# Nanobody mutations at a helix and strand site on a DUF6471 protein

The site on this DUF6471 domain-containing protein from Burkholderiales poses a mixed chemical problem. A helix and a neighboring strand carry aliphatic side chains among acidic and basic ones, so a binder has to cover nonpolar surface without leaving charged groups cut off from water and partners. All structures and mutation effects described here are computed, not measured.

Target sequence: MNPRQFYEARAKSIVKEVRETKDISYKELARRLEATGVTVDVQVLINRINQGKFSFAFALQLLAVMGVEHLEIPQQQAPLKAPGAKKLAR

Starting nanobody sequence: ELQLVESGGGLVQAGGSLTVSCAASGFTIGGSTMHWSRQAPGKERELVATIVLGTVISYADTVKGRFTISRDNAKNTLYLQMNSLKPEDTAMYYCARREPGEYGKYYWGQGTQVTVSG

Co-folded model of the target and the binder:
């Protein structure tokens, strides 16, 4: 995966997993964005997030309205096996 | 085999502090999405603190400024430092690991009881 593809995928995953972990619907996310003065169509919002090519400014807005307080910048690194590399059990 | 084992719960006086731990095995916590949740008697389970993909931290409003989520990658252990404890923080505290690719699916530990007396 080239560096651009890596960071696009990480940005998408961060936004999607924050939303899912906090159980925020796309309708509620749109409502929160609109409360900050940003006009948002829900379907357009869904499409922008799923494409993963949104601006850093937009990513910051999303994380802010979802209550994120800390972001550690991900780094693309050479692959290493994780300690205890077992298949995840359900 | 994936395991999450919470420990460190107990009885503490209001205003006191306590750290609960979650030892993980079967996966590496460093890049994982994990959280602490709690459930008090007669109430729904509520999200307390999260680390998303090892990079993004957030807290419930009810614990902001008092609780700190952290991890030790060398020990593969997740922590929740709880300060300025109140009786309303009394609950069973669970750590959880998000199952990749499955919305709303988590692997849960058995929990550790925290009781705050006035």
């Amino acid at each position: 995966m080239n560096p651009r593809q890596f960071y696009e995928a990480r940005a998408k995953s961060i936004v999607k997993e924050v939303r899912e972990t906090k159980d925020i619907s796309y309708k509620e996310l749109a409502r929160r964005l609109e409360a900050t003065g940003v006009t948002v169509d829900v379907q357009v919002l869904i499409n922008r997030i799923n494409q993963g090519k949104f601006s850093f400014a937009f990513a910051l807005q999303l994380l802010a309205v979802m209550g994120v307080e800390h972001l550690e910048i991900p780094q693309q690194q050479a692959p290493l096996k994780a300690p205890g590399a077992k298949k995840l059990a359900r | 085999e994936l395991q999450l084992v919470e420990s460190g719960g107990g009885l503490v006086q209001a205003g006191g502090s306590l750290t609960v731990s979650c030892a993980a095995s079967g996966f590496t916590i460093g890049g994982s999405t994990m959280h602490w949740s709690r459930q008090a008697p007669g109430k729904e389970r509520e999200l307390v603190a999260t680390i998303v993909l090892g990079t993004v931290i957030s807290y419930a409003d009810t614990v902001k400024g008092r609780f700190t989520i952290s991890r030790d990658n060398a020990k593969n252990t997740l922590y929740l430092q709880m300060n300025s404890l109140k009786p309303e923080d009394t609950a069973m505290y669970y750590c959880a690991r998000r199952e990749p690719g499955e919305y709303g699916k988590y692997y849960w530990g058995q929990g550790t009881q925290v009781t705050v007396s006035g």

Numbering is sequential along each chain and follows no antibody scheme. Each mutant is built on the baseline, the best design so far, and compared with it.

## R98Y

Binder R98, in CDR3, becomes tyrosine. The starting design has no reliable placement on the target, so the arginine has no assignable contacts. Against the baseline, the mutant ties on predicted affinity. Its placement is also uncertain, which leaves the tie unexplained, and R98 stays.

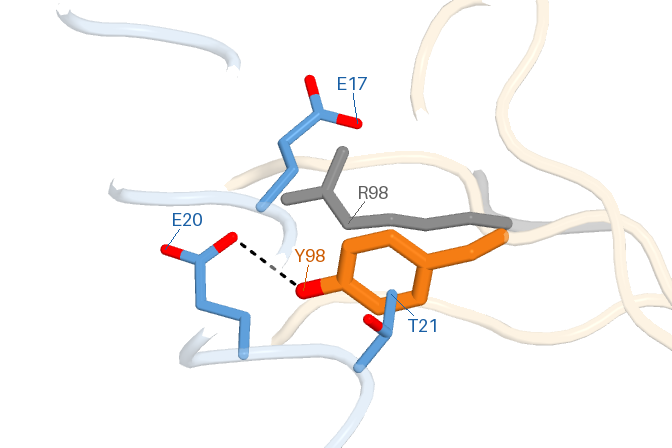
R98Y with target E17, E20 and T21; close-ups show the old side chain in gray, the new one in orange and target residues in blue. Dashes in these pictures mark polar contacts in a single prediction; the text follows the consensus of the predictions, so the two can differ.

## L53D

Binder L53, in CDR2 and also without defined contacts, becomes aspartate. All told, the mutant is predicted to bind more weakly. No dependable pose emerges, though a small polar group may be a poor substitute for leucine's hydrocarbon. L53 stays.

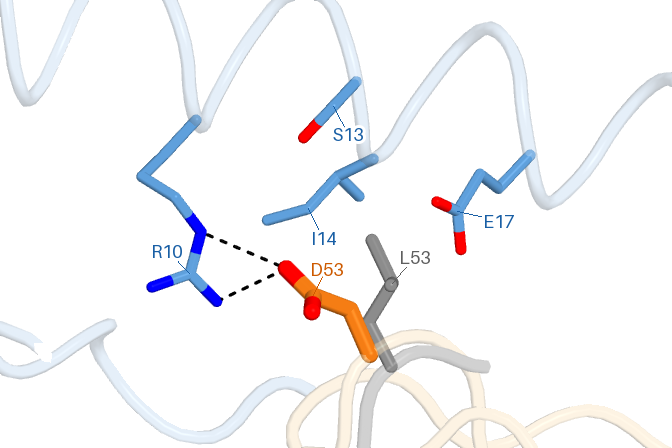
L53D with target R10, S13, I14 and E17.

## T28L

Leucine replaces binder T28, a CDR1 residue whose partners are unknown. Predicted affinity shows no real departure from the baseline. The complex remains too uncertain to interpret, and T28 is retained.

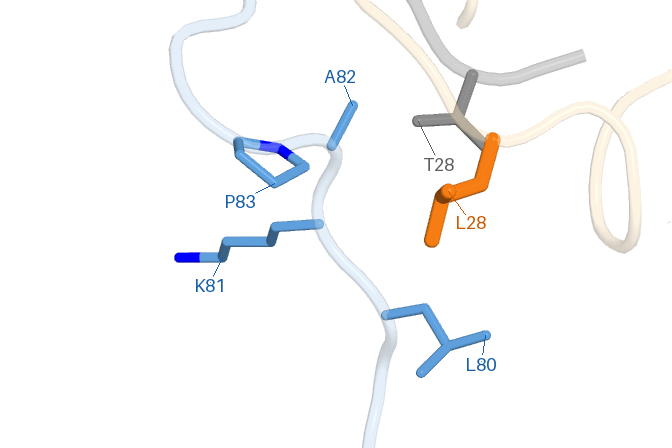
T28L with target L80, K81, A82 and P83.

## V56S

Binder V56, in CDR2, has no assignable contacts and becomes serine. The mutant loses predicted affinity. It still lacks a trustworthy pose, so a preference for a nonpolar side chain is only a tentative reading. The mutation is dropped.

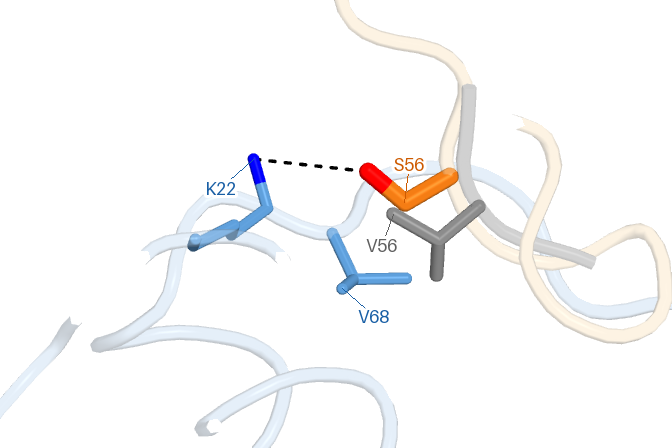
V56S with target K22 and V68, the old binder laid onto the new pose.

## Y106R

Binder Y106, in CDR3, has no established partner and becomes arginine. Against the baseline, the mutant wins on predicted affinity. The nanobody now takes a well-defined pose in which R106 forms a salt bridge with target D23, donates hydrogen bonds to the backbone of target E20 and T21, and rests against T21.

Backbone carbonyls near the end of a helix often have spare capacity for hydrogen bonds. Arginine's guanidinium group can serve them while pairing with a nearby acid, which probably anchors CDR3. Y106R joins the baseline.

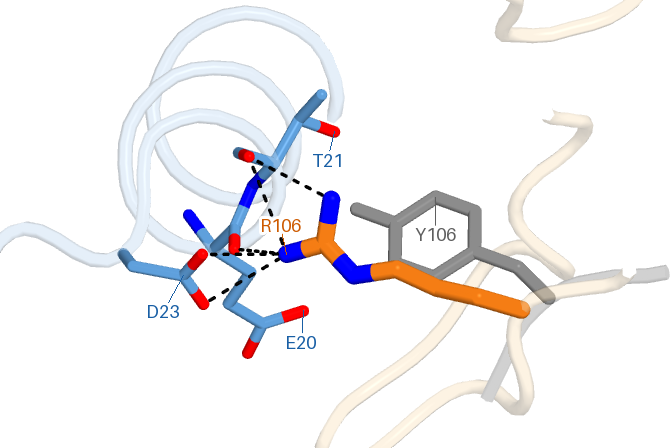
Y106R with target E20, T21 and D23.

## L53N

Binder L53 lies against target R10, S13, I14 and E17, and its backbone hydrogen bonds to R10. With asparagine in its place, the mutant is predicted to bind more weakly. N53 hydrogen bonds to target S13 but packs only against E17. The polar bond apparently cannot repay the lost coverage of the helix, and leucine stays.

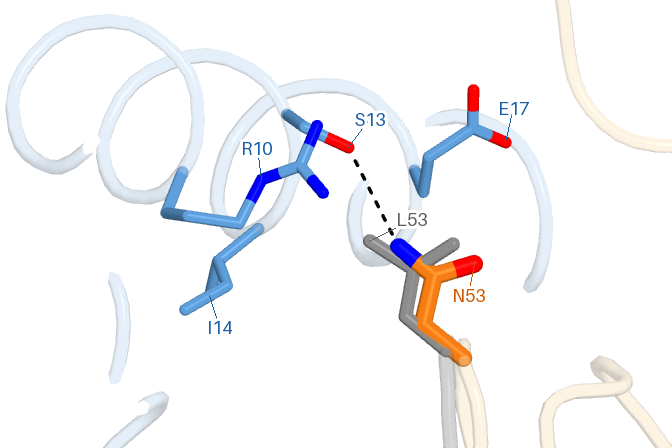
L53N with target R10, S13, I14 and E17.

## G30S

Binder G30, in CDR1, makes no persistent target contact and becomes serine. Computed affinity is about level with the baseline. Serine finds no partner either, and the loss of packing between binder L53 and target R10 seems to matter little. G30 stays.

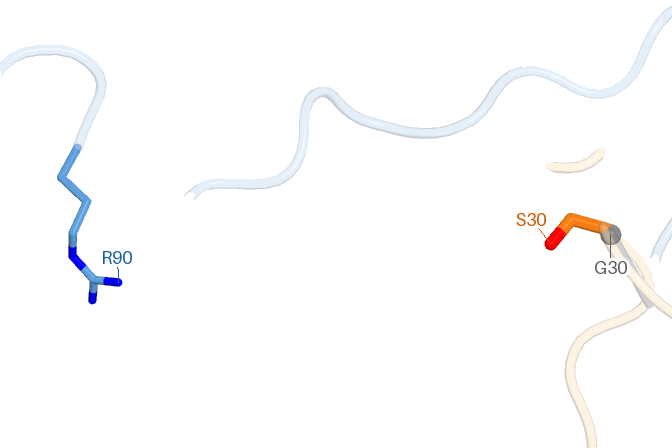
G30S with target R90.

## I57L

Binder I57, in CDR2, forms backbone-to-backbone hydrogen bonds with target E69 and H70 and leans on H70. Changed to leucine, it gives a mutant that loses predicted affinity. The same contacts persist, so they do not explain the decline. Isoleucine's beta branching may better support the extended backbone needed to pair with a strand. I57 stays.

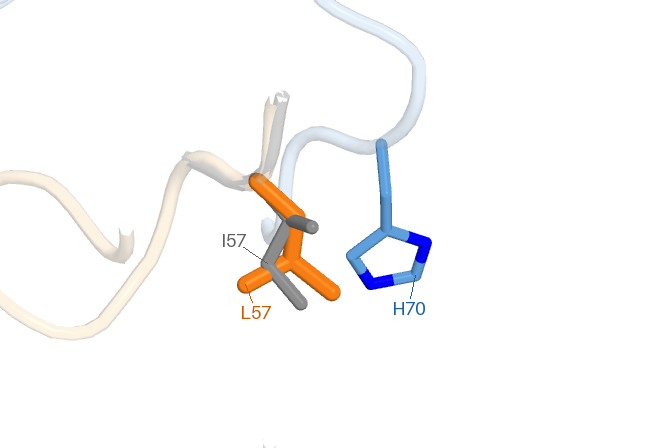
I57L with target H70.

## R106H

Histidine replaces binder R106, which engages target E20, T21 and D23. Against the baseline, the mutant loses on predicted affinity. H106 holds no lasting contact, and binder L53 stops packing against target R10. Histidine is shorter and mostly neutral, so it probably offers neither the reach nor the charge required. R106 stays.

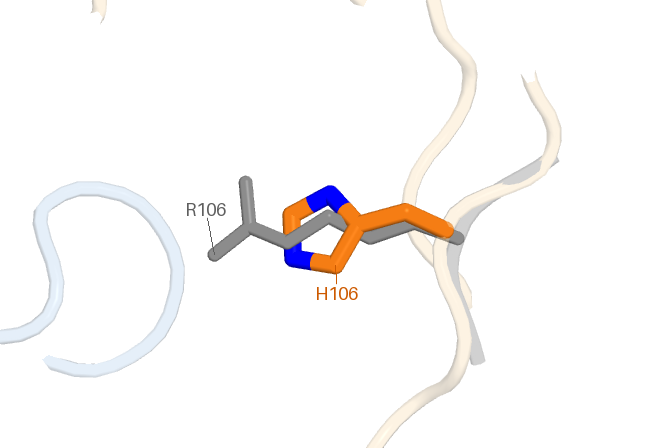
R106H, the old binder laid onto the new pose, with no target residue close enough to draw.

## V56A

Binder V56 sits against target I14, V18 and V68 and is trimmed to alanine. All told, the mutant is predicted to bind more strongly. A56 touches only target V68, but neighboring binder T55 gains packing against target I14 and a hydrogen bond to the backbone of target E72. Binder L53 gives up its packing against target R10.

The smaller side chain may let CDR2 settle closer to the strand, so a residue can shed contacts while the loop as a whole benefits. The earlier serine result, although it lacks a reliable pose, suggests that small size alone is insufficient. V56A is carried forward.

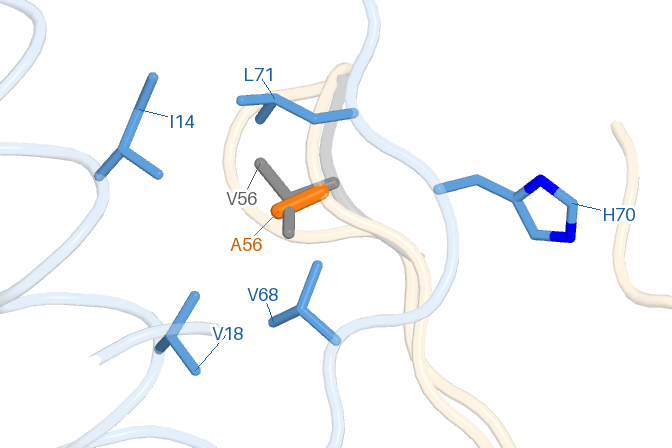
V56A with target I14, V18, V68, H70 and L71.

## S58N

Binder S58, in CDR2, hydrogen bonds to target K22 and becomes asparagine. Predicted affinity shows a large decline from the baseline. N58 keeps the bond and adds packing against target K22 and V68, so the contacts offer no clear cause. Crowding by the larger amide is one possibility. S58 stays.

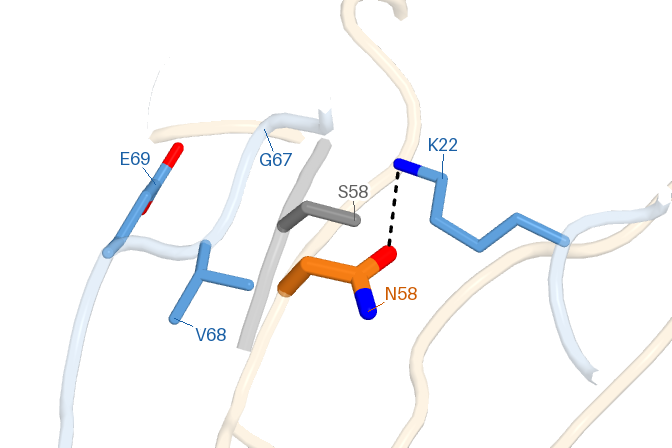
S58N with target K22, G67, V68 and E69.

## G31D

Binder G31, in CDR1, has no stable target contact and becomes aspartate. The mutant roughly keeps its predicted affinity. D31 also finds no partner, so its charge probably lies outside the interface. The baseline is unchanged.

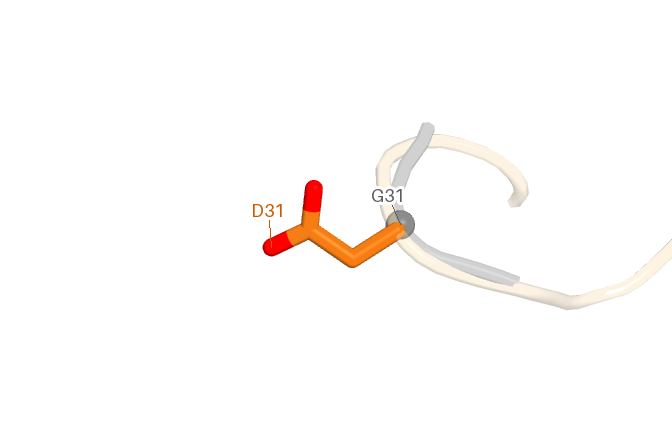
G31D, with no target residue close enough to draw.

## R106K

Lysine replaces binder R106, which in this baseline bonds to the backbone of target T21 and pairs with target D23. Against the baseline, the mutant loses on predicted affinity. K106 sustains no target contact. Positive charge alone therefore seems insufficient, perhaps because a single ammonium group cannot span separate acceptors as the broad guanidinium does. Arginine stays.

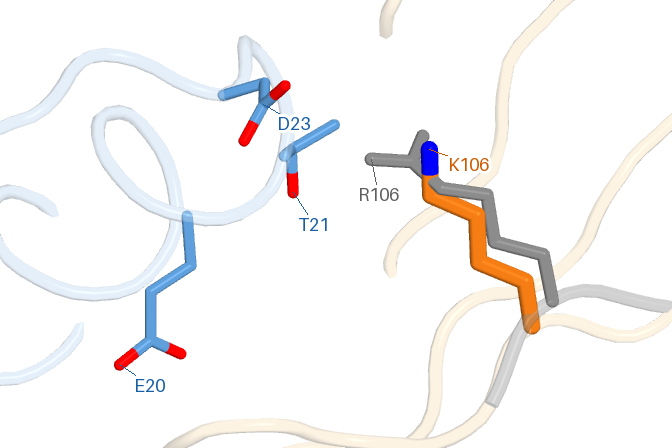
R106K with target E20, T21 and D23.

## T55Y

Binder T55, in CDR2, becomes tyrosine. The threonine touches target I14 and E72 and bonds to the E72 backbone through both its own backbone and its hydroxyl. All told, the mutant is predicted to bind about as strongly as the baseline.

Y55 adds packing against target R10 and P74 and keeps the backbone pairing, but the hydroxyl bond disappears. Binder L53 also loses its bond to target R10 and its contact with target I14. Gains and losses plausibly cancel, and T55 stays.

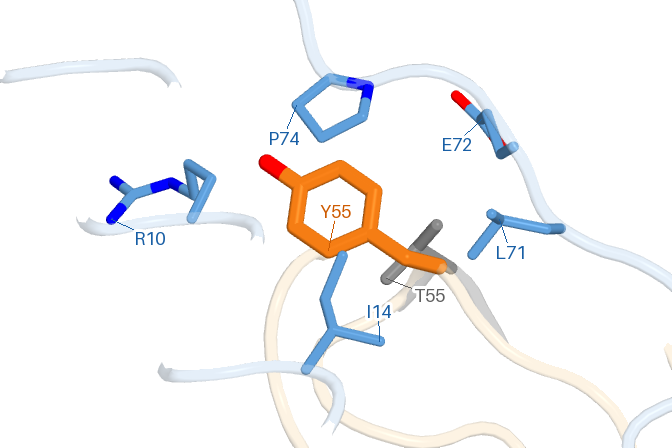
T55Y with target R10, I14, L71, E72 and P74.

## R106Y

Binder R106, linked to target T21 and D23, reverts to the starting tyrosine. Computed affinity declines from the baseline. Y106 only grazes target E20 and T21, and its neutral ring cannot form the salt bridge. The arginine appears to matter even with binder A56 present, and it is retained.

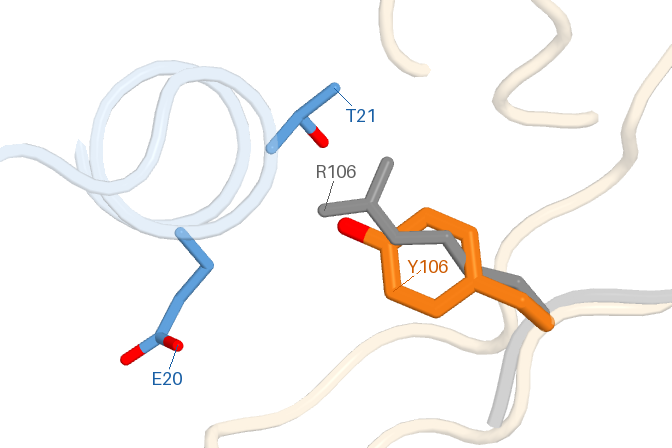
R106Y with target E20 and T21, the old binder laid onto the new pose.

## L53Y and G54Q

Binder L53 becomes tyrosine and adjacent G54 becomes glutamine. The leucine covers target S13, I14 and E17 and bonds through its backbone to R10, while the glycine only brushes target E72. The double mutant loses a great deal of predicted affinity.

Y53 contacts target S13 and E17 and hydrogen bonds to E17, but leaves I14 and R10. Q54 still hardly reaches target E72. Elsewhere, binder T33 and P100 gain contacts with target E17, and binder G101 with target E20. Binder V52 loses target T21, binder T55 loses target I14, and binder R98 loses its salt bridge with target E17. The added bulk may shift the whole interface, though neither mutation can be blamed alone. Both are dropped.

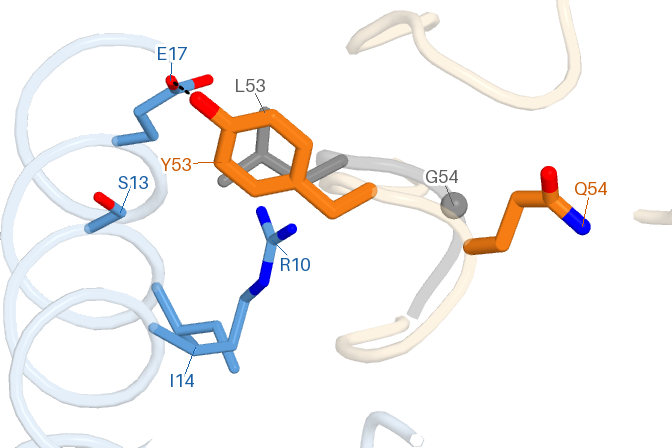
L53Y and G54Q with target R10, S13, I14 and E17.

## A56V and I57F

Binder A56, which touches target V68, returns to valine, while binder I57, paired with target E69 and H70, becomes phenylalanine. Against the baseline, the mutant loses on predicted affinity.

V56 regains target I14 and V18, and F57 keeps the strand pairing while reaching target E72. However, binder L53 and T55 both lose target I14, and T55 loses its hydroxyl bond to target E72. This reverses the T55 gains seen with V56A, consistent with valine propping the loop away, although phenylalanine's share is not isolated. Neither mutation is kept.

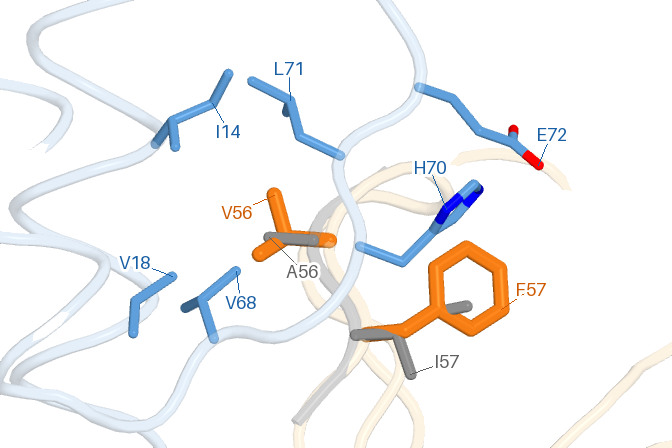
A56V and I57F with target I14, V18, V68, H70, L71 and E72.

## I29F and T55V

Binder I29, in CDR1 and without a persistent contact, becomes phenylalanine. Binder T55, which touches target I14 and bonds to target E72, becomes valine. Predicted affinity improves over the baseline.

V55 keeps the backbone pairing and the packing against target I14 and E72, and adds target L71. The hydroxyl bond is gone, as is the backbone bond from binder L53 to target R10. A methyl in place of a hydroxyl plausibly suits these aliphatic neighbors. F29 makes no lasting target contact but could influence loop shape, so the credit cannot be divided. Both mutations are carried forward.

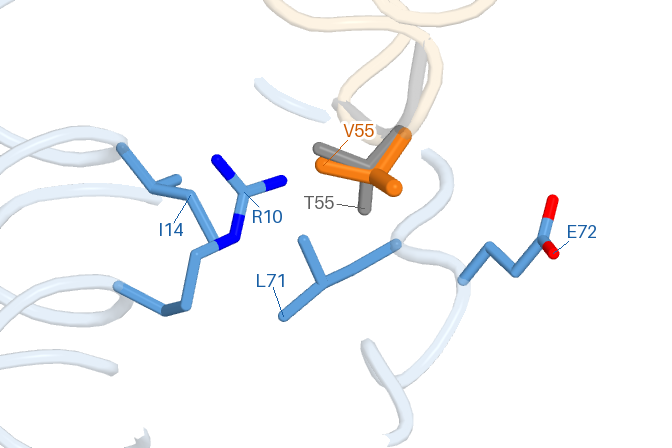
T55V with target R10, I14, L71 and E72.

## R106S

Serine replaces binder R106, which bonds to the backbone of target E20 and T21, lies against T21 and pairs with D23. The mutant loses predicted affinity. S106 has no steady partner, probably because it is too short. Binder T33 trades target T21 for a bond to target E17, and binder R98 stops packing against target E20. New contacts from binder S58 to target V68 and binder Y59 to target E69 apparently do not compensate. R106 stays.

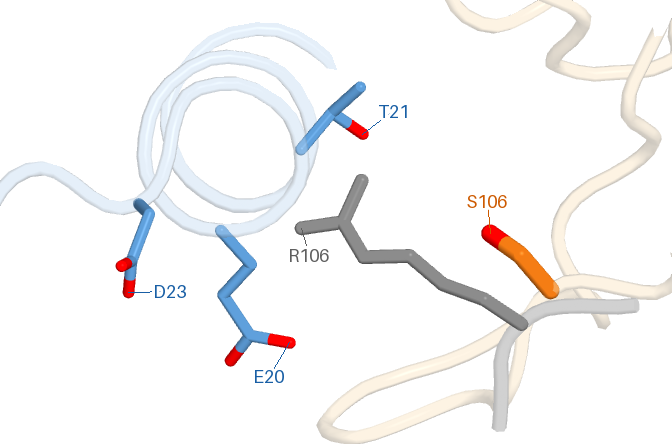
R106S with target E20, T21 and D23.

## The design carrying I29F, T55V, V56A and Y106R

The best design overall combines these four mutations. Its interface is modelled with confidence, and it is predicted to bind far better than the starting nanobody.

Final sequence: ELQLVESGGGLVQAGGSLTVSCAASGFTFGGSTMHWSRQAPGKERELVATIVLGVAISYADTVKGRFTISRDNAKNTLYLQMNSLKPEDTAMYYCARREPGEYGKRYWGQGTQVTVSG

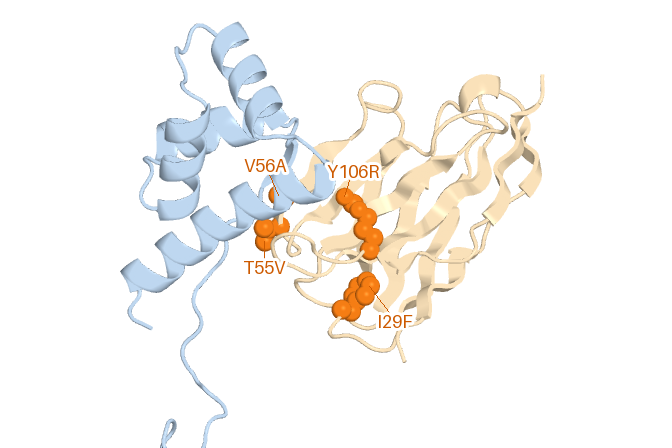
The whole final complex, with the target in pale blue, the binder in pale orange and side chains that differ from the start as orange spheres.

## What this target wants from a binder

The predictions favor arginines in CDR3 facing the acidic end of the target helix. Binder R106 joins target D23 to the backbone of target E20 and T21, and tyrosine, histidine, lysine and serine all do worse. Binder R98 forms salt bridges with target E17 and E20, although its only substitution comes without a reliable pose and leaves its importance unsettled.

They also favor a compact CDR2 that pairs its backbone with target E69, H70 and E72 while covering the helix around target I14 and V18. On the binder, this means leucine at 53, alanine at 56, beta-branched isoleucine at 57 and a small hydrogen-bonding serine at 58, facing target K22. Valine at 55 fits the pattern, though it is tested only alongside I29F. Binder V52 adds helix packing, and framework residues L47 and K64 meet target K22 and E69 respectively, but none of these is varied.

Single mutations in CDR1 make little predicted difference. The changes to avoid in the binder are polar residues at 53, enlarging 53 and 54 together, extra bulk at 56 or 58, and giving up the arginine at 106.